# Shaping a minibinder against an Actinomycetota ATPase

The target is an ATPase from Actinomycetota, possibly a single domain of it: MRVTSLFLADHAQAVNGKLYVTGGAWDTINARAFPVTHPHLSVCLALEVGWEDHNREVRVEVKLLDADGRSLLPGPVGGVTTARRGPDAEPGDTTPLLLVFNLLGLRFDRPGDNTVSVEIDGVPSGHVRLKVRQRGAHPQPPAP

The starting binder has 84 residues: GEWERVLRLPIVDDDDEGDNYVQAYVPKEQIRSLSDETLEAAIRFHRRRLENLVPGLPEDVREHSRRLNNAYIRMLEEELERRR

Backbone model:
């Protein structure tokens, strides 16, 4: 079992075997001031499930880590799911497993380079950068 | 324990067991940790999603988007109400 896609989006949903993605594949949040709260993002994940892995529970965890390796999430994010073979599956077939993890109200106290990391059954299996930058800081008005 | 703070979404298979996809929501403990300001901002985000559904999407995808965003709004509003 392996990660075939991992990316961030403004919103995504998995419906009938497809991802429907709005505002996908960015890696940077720009903010004028800190702390800043980002109201919503989706971590979009596709796994390739091999024939031998069907009908087995898989544990998936999503971490958001700052540059020092500390979690920016208030608690663990992830779950346990099972990929099942379709009725027409043949030996040797692979099957996509589509996962969307919605992260609400992410607080960033400072700019920095953060990492979204995915573990499958406790094994690090993919990551994507989440950069937070200060842009367009509020200048003081010129003196009259 | 392991994974106890993850909001588990049901995998709703029909009787054919055909679909391998999961929509995961944020854990309820994470919602409870958010400030009132953040909860309100998240509600506004989901309301904007409802207002801006893409007209060209299949109707079942649009209906799923309505259910998803309304479920988040309900959970967020319930948390604000609990704090009162």
């Amino acid at each position: 079992m392996r990660v075939t896609s991992l990316f961030l989006a403004d919103h995504a949903q998995a419906v009938n075997g497809k991802l429907y993605v709005t505002g996908g594949a960015w890696d940077t949040i720009n903010a004028r001031a800190f702390p800043v709260t980002h109201p919503h993002l989706s971590v979009c994940l596709a796994l390739e499930v091999g024939w031998e892995d069907h009908n087995r529970e898989v544990r998936v965890e999503v971490k958001l880590l700052d540059a020092d390796g500390r979690s920016l999430l208030p608690g663990p994010v992830g779950g346990v799911t099972t990929a099942r073979r379709g009725p027409d599956a043949e030996p040797g077939d692979t099957t996509p497993l589509l996962l969307v993890f919605n992260l609400l109200g992410l607080r960033f106290d400072r700019p920095g380079d953060n990492t979204v990391s995915v573990e499958i059954d406790g094994v690090p299996s993919g990551h994507v950068r989440l950069k937070v930058r200060q842009r367009g800081a509020h200048p003081q008005p010129p003196a009259p | 324990g392991e994974w106890e703070r993850v909001l588990r979404l049901p995998i709703v298979d029909d009787d054919d067991e055909g679909d391998n996809y999961v929509q995961a929501y944020v854990p309820k403990e994470q919602i409870r940790s958010l400030s009132d300001e953040t909860l309100e901002a998240a509600i506004r985000f989901h309301r904007r999603r409802l207002e801006n559904l893409v007209p060209g999407l299949p109707e079942d995808v649009r209906e799923h988007s309505r259910r998803l965003n309304n479920a988040y709004i309900r959970m967020l509003e319930e948390e604000l109400e609990r704090r009162r």

The site consists mostly of target strands. The binder's short strand and flanking loops pair with the backbone of target L98 and V100, its helices reach target H11, Q13, Y20 and L104, and its N-terminal loop lies near target G78. Every structure and outcome here is a model's prediction, untested by experiment.

Each mutant alters the best design so far and is compared with it. Residues belong to the binder unless marked as the target's.

## 1. L68->M

Q: Is predicted binding impaired by L68->M?

A: No, it is preserved. In the third helix, leucine only grazes target H11, A12 and Q13. Flexible methionine settles against target H11 and Q13, but closer contact brings no advantage, and L68 stays.

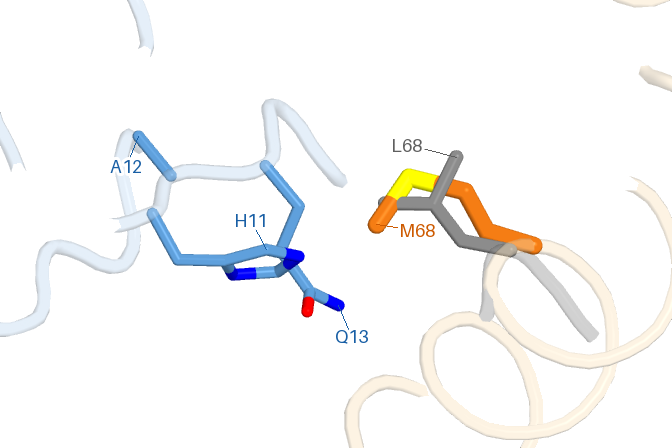
L68->M beside target H11, A12 and Q13, with the old side chain gray, the new one orange and target residues blue. Dashes in these pictures mark polar contacts in a single prediction; the text goes by what most predictions agree on, which may be fewer bonds.

## 2. Y21->S/V61->A

Q: Does Y21->S/V61->A tend to improve or spoil modelled binding?

A: It tends to improve it, and both replacements are kept. On the strand, tyrosine rested against target N16; serine fits beside target A14 and V15 and hydrogen-bonds to the target's G17 backbone. In the third helix, alanine gives up target V15 but retains target Q13 and Y20. Smaller residues may fit this turn better, though the pair alone cannot tell us which matters.

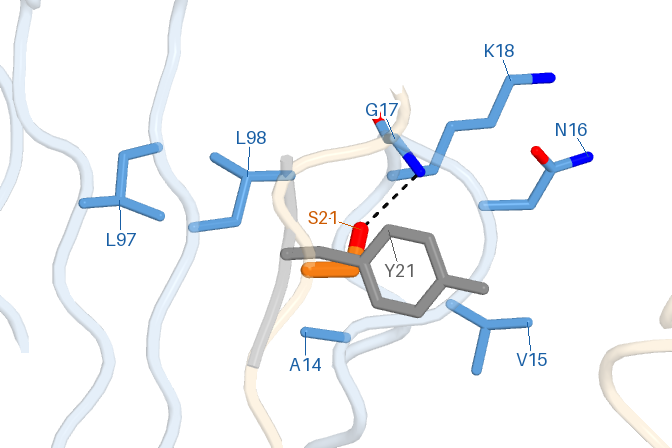
Y21->S with target A14, V15, N16 and G17.

## 3. A61->V

Q: Could restoring valine with A61->V boost predicted binding?

A: No, it likely stays level. Either residue touches target Y20 and bonds to target Q13 through its own backbone. This points to S21 as the source of the previous gain. A61 remains.

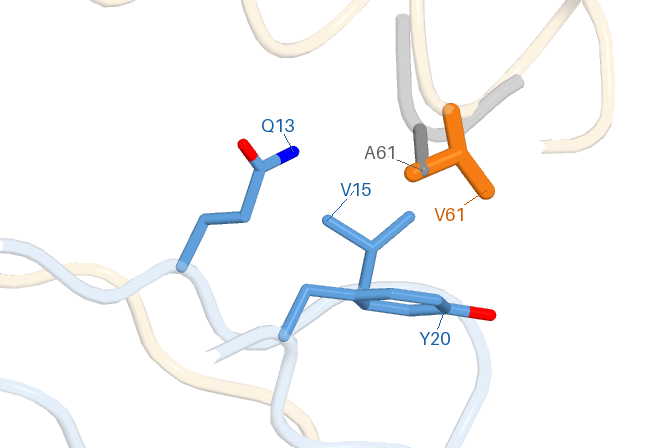
A61->V near target Q13, V15 and Y20.

## 4. V6->P

Q: Does V6->P improve the computed affinity?

A: Yes, it improves, and P6 is carried forward. Valine lay against target G78, whereas proline merely brushes target R59. Nearby, L9 gains target G79 and L7 loses target V80. These contacts hardly explain the gain; proline may usefully stiffen the N-terminal loop.

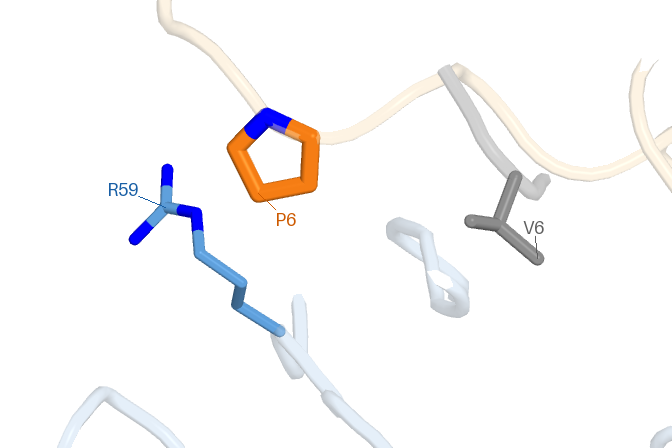
V6->P near target R59, with the old binder laid onto the new pose.

## 5. Q23->N

Q: Good or bad for predicted binding: Q23->N?

A: Neither, so Q23 stays. The shorter amide on the strand keeps the hydrogen bond to the target's A14 backbone but loses target A12, Q13 and V100. New bonds between A24 and target N102 may compensate.

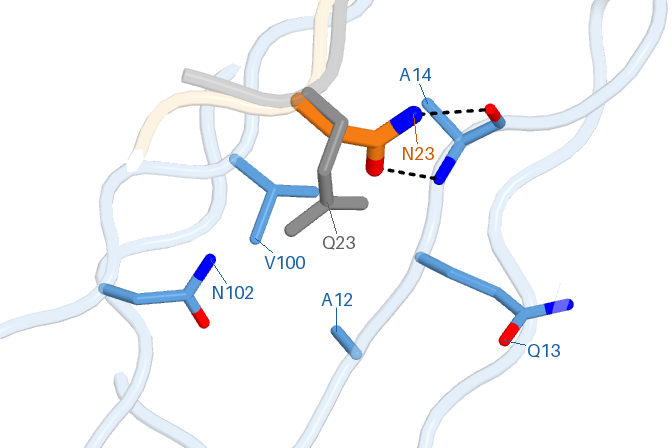
Q23->N among target A12, Q13, A14, V100 and N102.

## 6. L68->W

Q: Before we order L68->W, is it expected to hurt binding?

A: Yes, severely, and it is dropped. Leucine's light touch on target H11, A12 and Q13 gives way to no lasting contact. Since methionine is tolerated, the large, rigid indole probably cannot fit here.

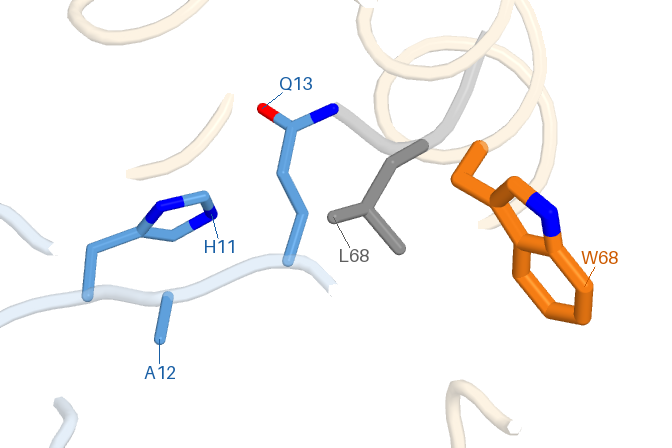
L68->W beside target H11, A12 and Q13.

## 7. W3->L

Q: Is modelled binding impaired by W3->L?

A: Not at all; it is enhanced, and L3 is adopted. By now the tryptophan has no stable hold on the target. Leucine nestles against target R59, E61, P76 and G78, while E4 forms a salt bridge with target R59 and R5 pairs backbones with target V80. The smaller side chain seems to let the loop lie along this strand.

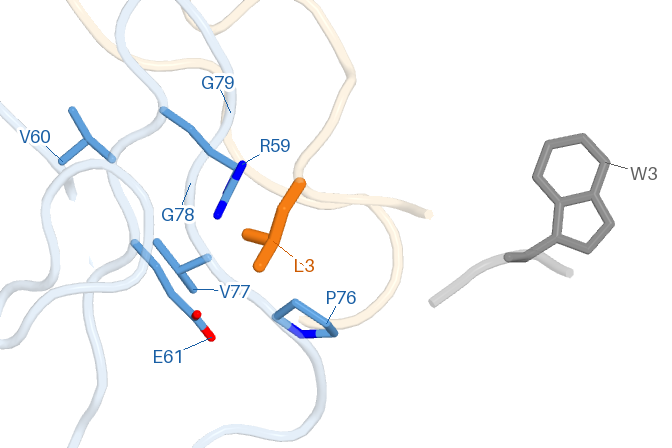
W3->L near target R59, E61, P76 and G78, with the old binder laid onto the new pose.

## 8. Q30->Y

Q: Does Q30->Y tend to improve or spoil predicted binding?

A: It tends to improve it, so Y30 joins the design. In the first helix, glutamine touched target P74 and L103. Tyrosine covers target P74, G75, V77 and L104, preserving a hydrogen bond to the target's L104 backbone. A ring with a polar tip plausibly suits this largely nonpolar patch, even though L3 loses several contacts.

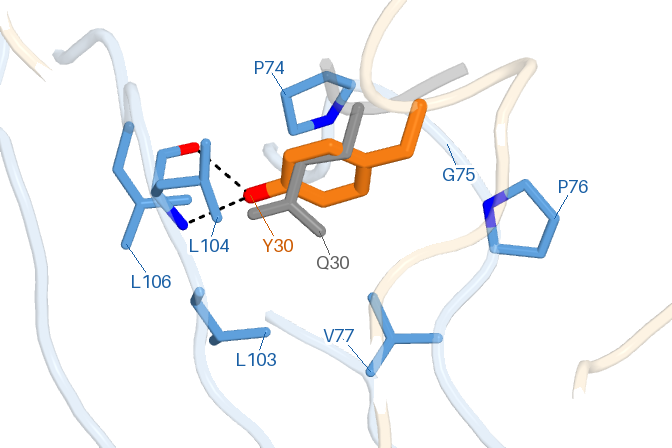
Q30->Y among target P74, G75, V77, L103 and L104.

## 9. S65->L

Q: Could S65->L boost computed binding?

A: No, it likely reduces it sharply, and S65 stays. Serine, in the third helix, just reaches target Q13. Leucine presses against it and adds a bond from its backbone, yet Y30 loses target G75 and V77. A greasy side chain beside this polar residue may unsettle the wider fit.

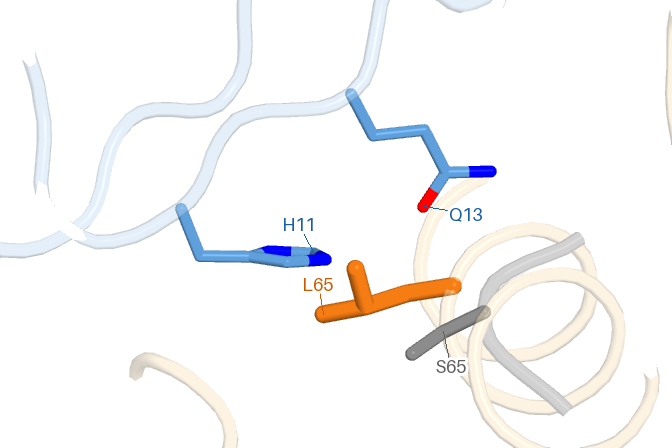
S65->L beside target H11 and Q13.

## 10. L7->A/A61->N

Q: Does L7->A/A61->N improve the predicted affinity?

A: No, it drops, and neither is kept. Loop position 7 trades faint contact with target R59 and E61 for faint contact with target G78 to V80. N61 keeps alanine's partners, but Q23 and H64 lose their hydrogen bonds to target A14 and Q13, respectively. Either replacement could be responsible.

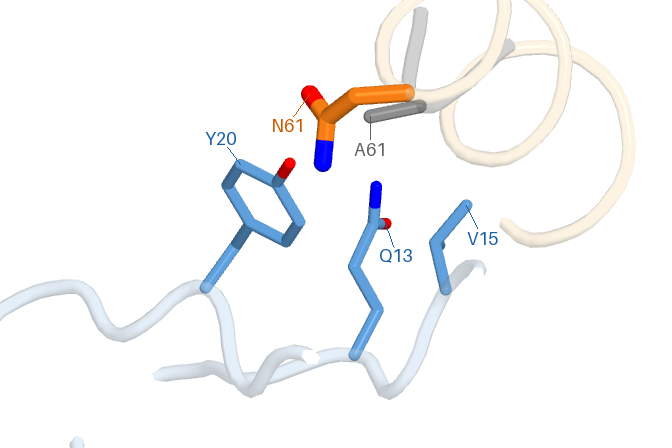
A61->N near target Q13, V15 and Y20.

## 11. E4->D/A42->I

Q: Good or bad for modelled binding: E4->D/A42->I?

A: Good, and both are carried forward. Going in, neither E4 nor A42 holds a steady contact. Aspartate forms a salt bridge with target R59, and isoleucine reaches from the second helix to the nonpolar target P39 and L104. R5 also regains its pairing with target V80. Both replacements make chemical sense, and we cannot divide the credit.

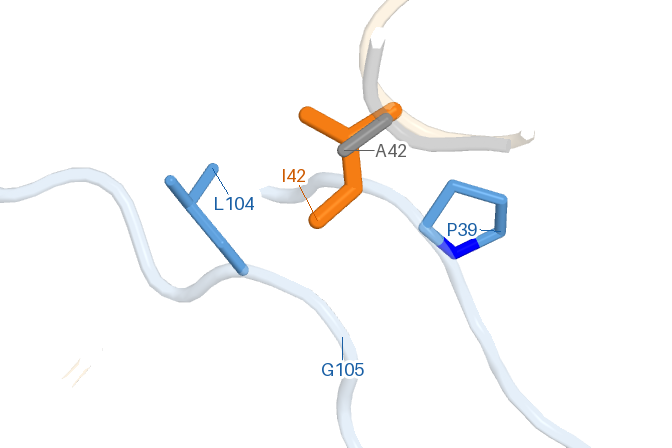
A42->I with target P39, L104 and G105.

## 12. E29->S

Q: Before we order E29->S, is it predicted to hurt binding?

A: No, it is essentially neutral. Neither residue at this first-helix position engages the target, which probably explains the indifference. E29 is retained.

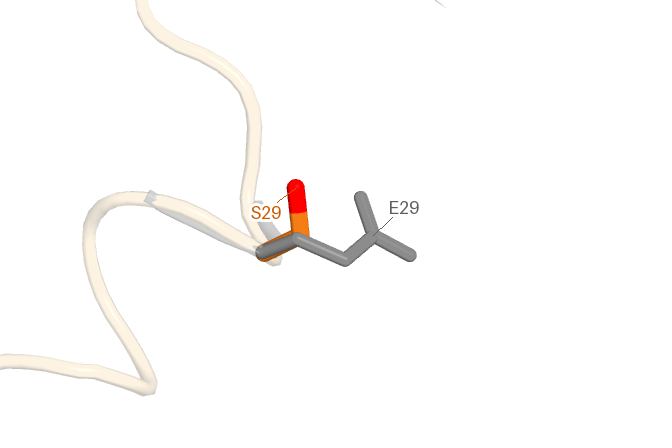
E29->S, with no target residue close enough to draw.

## 13. Q23->N

Q: Is computed binding impaired by Q23->N in the present design?

A: No, it is preserved again. Asparagine exchanges contact with target V100 for contact with target A14, still bonding to the latter's backbone. Either amide seems adequate, and Q23 stays.

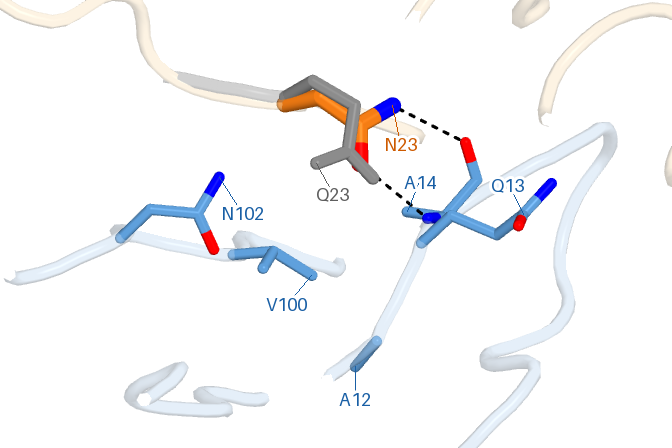
Q23->N with target A12, Q13, A14, V100 and N102.

## 14. V26->P/R49->M

Q: Does V26->P/R49->M tend to improve or spoil predicted binding?

A: It tends to spoil it, and the mutant is set aside. Proline, in the loop after the strand, still touches target L104. Methionine, in the second helix, touches target H11 but lacks arginine's hydrogen bonds to target H11 and T22. The binder shifts position, and D4 loses its salt bridge. This mutant alone cannot assign the blame.

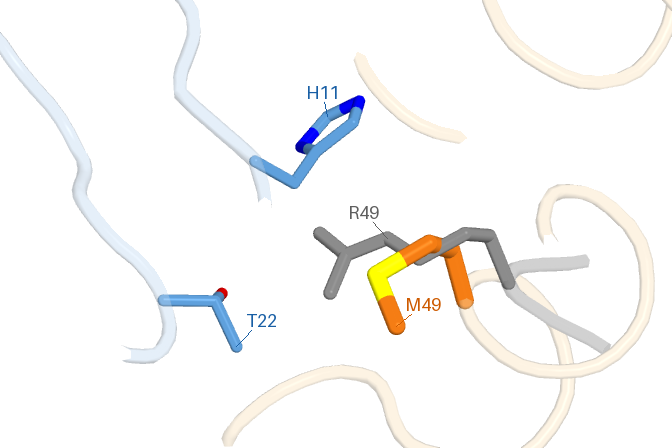
R49->M beside target H11 and T22.

## 15. R49->M

Q: Could R49->M alone boost modelled binding?

A: No, it likely stays level, and R49 remains. Methionine lies against target H11 and T22, apparently making arginine's hydrogen bonds dispensable. The previous loss therefore points to P26, alone or in combination, perhaps because it constrains the backbone leaving the strand.

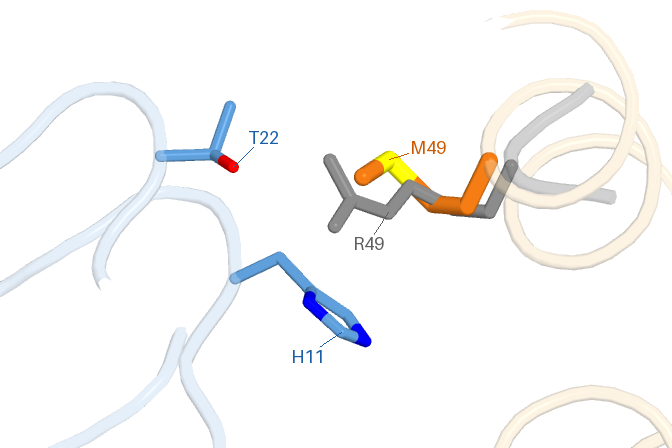
R49->M on its own, with target H11 and T22.

## 16. P27->I/Y72->Q

Q: Does P27->I/Y72->Q improve the computed affinity?

A: No, it drops steeply, and both are discarded. Loop position 27 loses its slight contact with target P76. In the third helix, tyrosine bonded to target N102 and leaned on target L104; glutamine only skims the latter. The N-terminal loop also loses its bonds to target R59 and V80. Removing either the aromatic ring or proline's rigidity could be the cause.

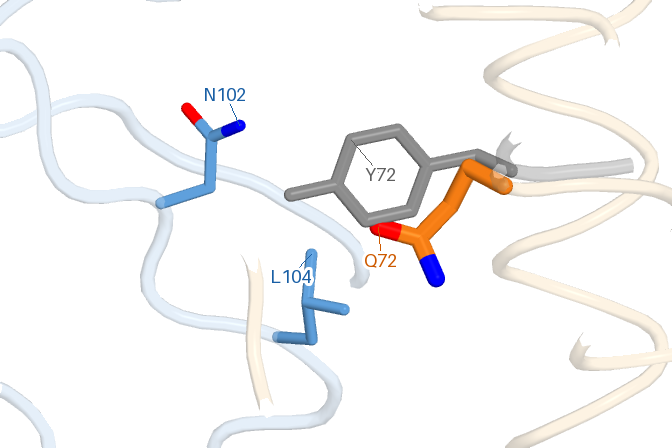
Y72->Q near target N102 and L104.

## 17. I42->E

Q: Good or bad for predicted binding: I42->E?

A: Bad, so I42 stays. Glutamate still reaches target P39 and L104 and adds a hydrogen bond to the target's G105 backbone, but a charge probably sits poorly on this nonpolar patch. Farther away, the bonds to target R59 and V80 disappear.

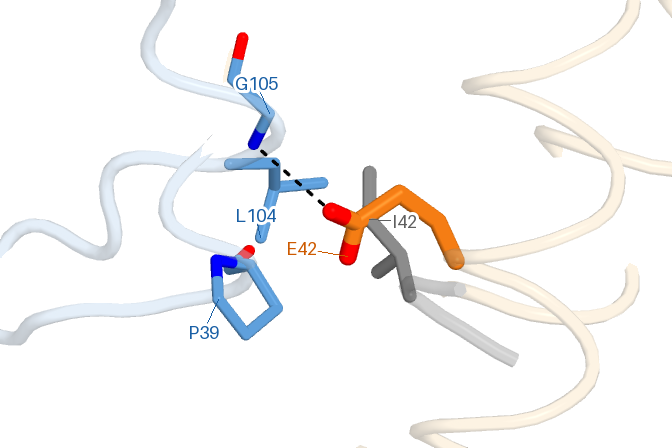
I42->E with target P39, L104 and G105.

## 18. R49->H/S65->N

Q: Before we order R49->H/S65->N, is it expected to hurt binding?

A: No, it is essentially neutral, and neither is adopted. Histidine touches target H11 without arginine's hydrogen bonds, while asparagine bonds to target Q13, which serine only grazed. The effects may cancel. Still, asparagine is roughly leucine's size, suggesting that polarity matters at position 65.

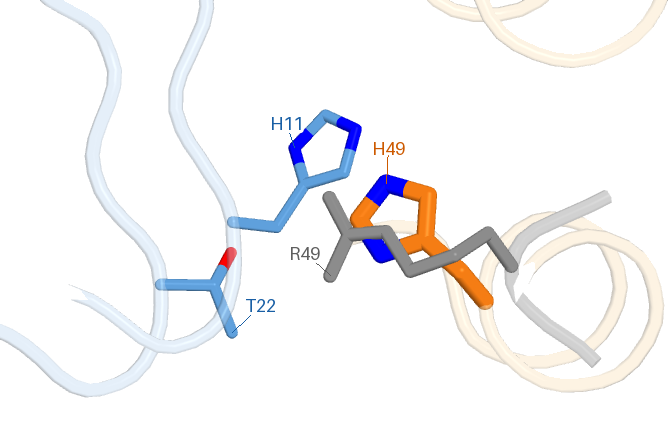
R49->H beside target H11 and T22.

## 19. R5->K

Q: Is predicted binding impaired by R5->K?

A: No, it is preserved. Both residues pair with target V80 through the backbone, so this conservative side-chain exchange presumably matters little. R5 stays.

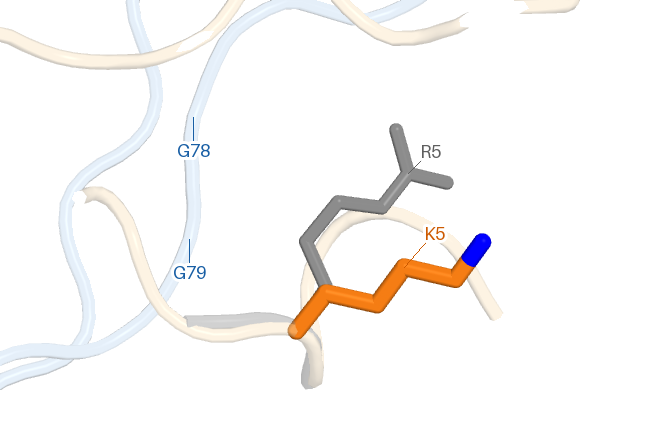
R5->K near target G78 and G79.

## The resulting design

The best design overall is mutant 11, carrying W3->L/E4->D/V6->P/Y21->S/Q30->Y/A42->I/V61->A. It is predicted to bind far better than the start, with a confidently modelled interface.

Its sequence is: GELDRPLRLPIVDDDDEGDNSVQAYVPKEYIRSLSDETLEAIIRFHRRRLENLVPGLPEDAREHSRRLNNAYIRMLEEELERRR

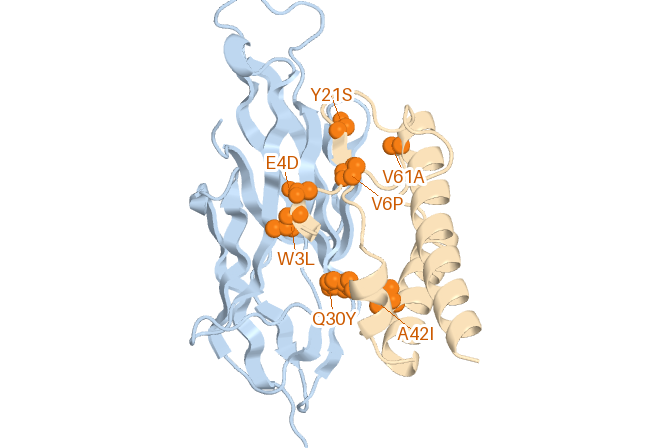
The final complex, with the target pale blue, the binder pale orange and side chains that differ from the start as orange spheres.

## What the target wants

The predictions favor a binder built around backbone pairing: N20, V22 and A24 with target L98 and V100, and R5 and L7 with target V80. In the N-terminal loop they prefer leucine to tryptophan at 3 and proline to valine at 6, with aspartate at 4 facing target R59.

Side chains secure the flanks. The models favor a small polar residue at 21 against the target's A14 to G17 turn, an amide at 23, tyrosine at 30 across target P74 to V77, and a hydrophobic residue at 42 between target P39 and L104. Positions 5, 29, 49 and 61 tolerate some variation.

The predictions argue against tryptophan at 68, leucine at 65 and glutamate at 42. Less certainly, because the evidence comes from pairs, they discourage proline at 26 and replacing L7 and A61, or P27 and Y72, together. Above all, they favor an added contact only when the rest of the interface holds.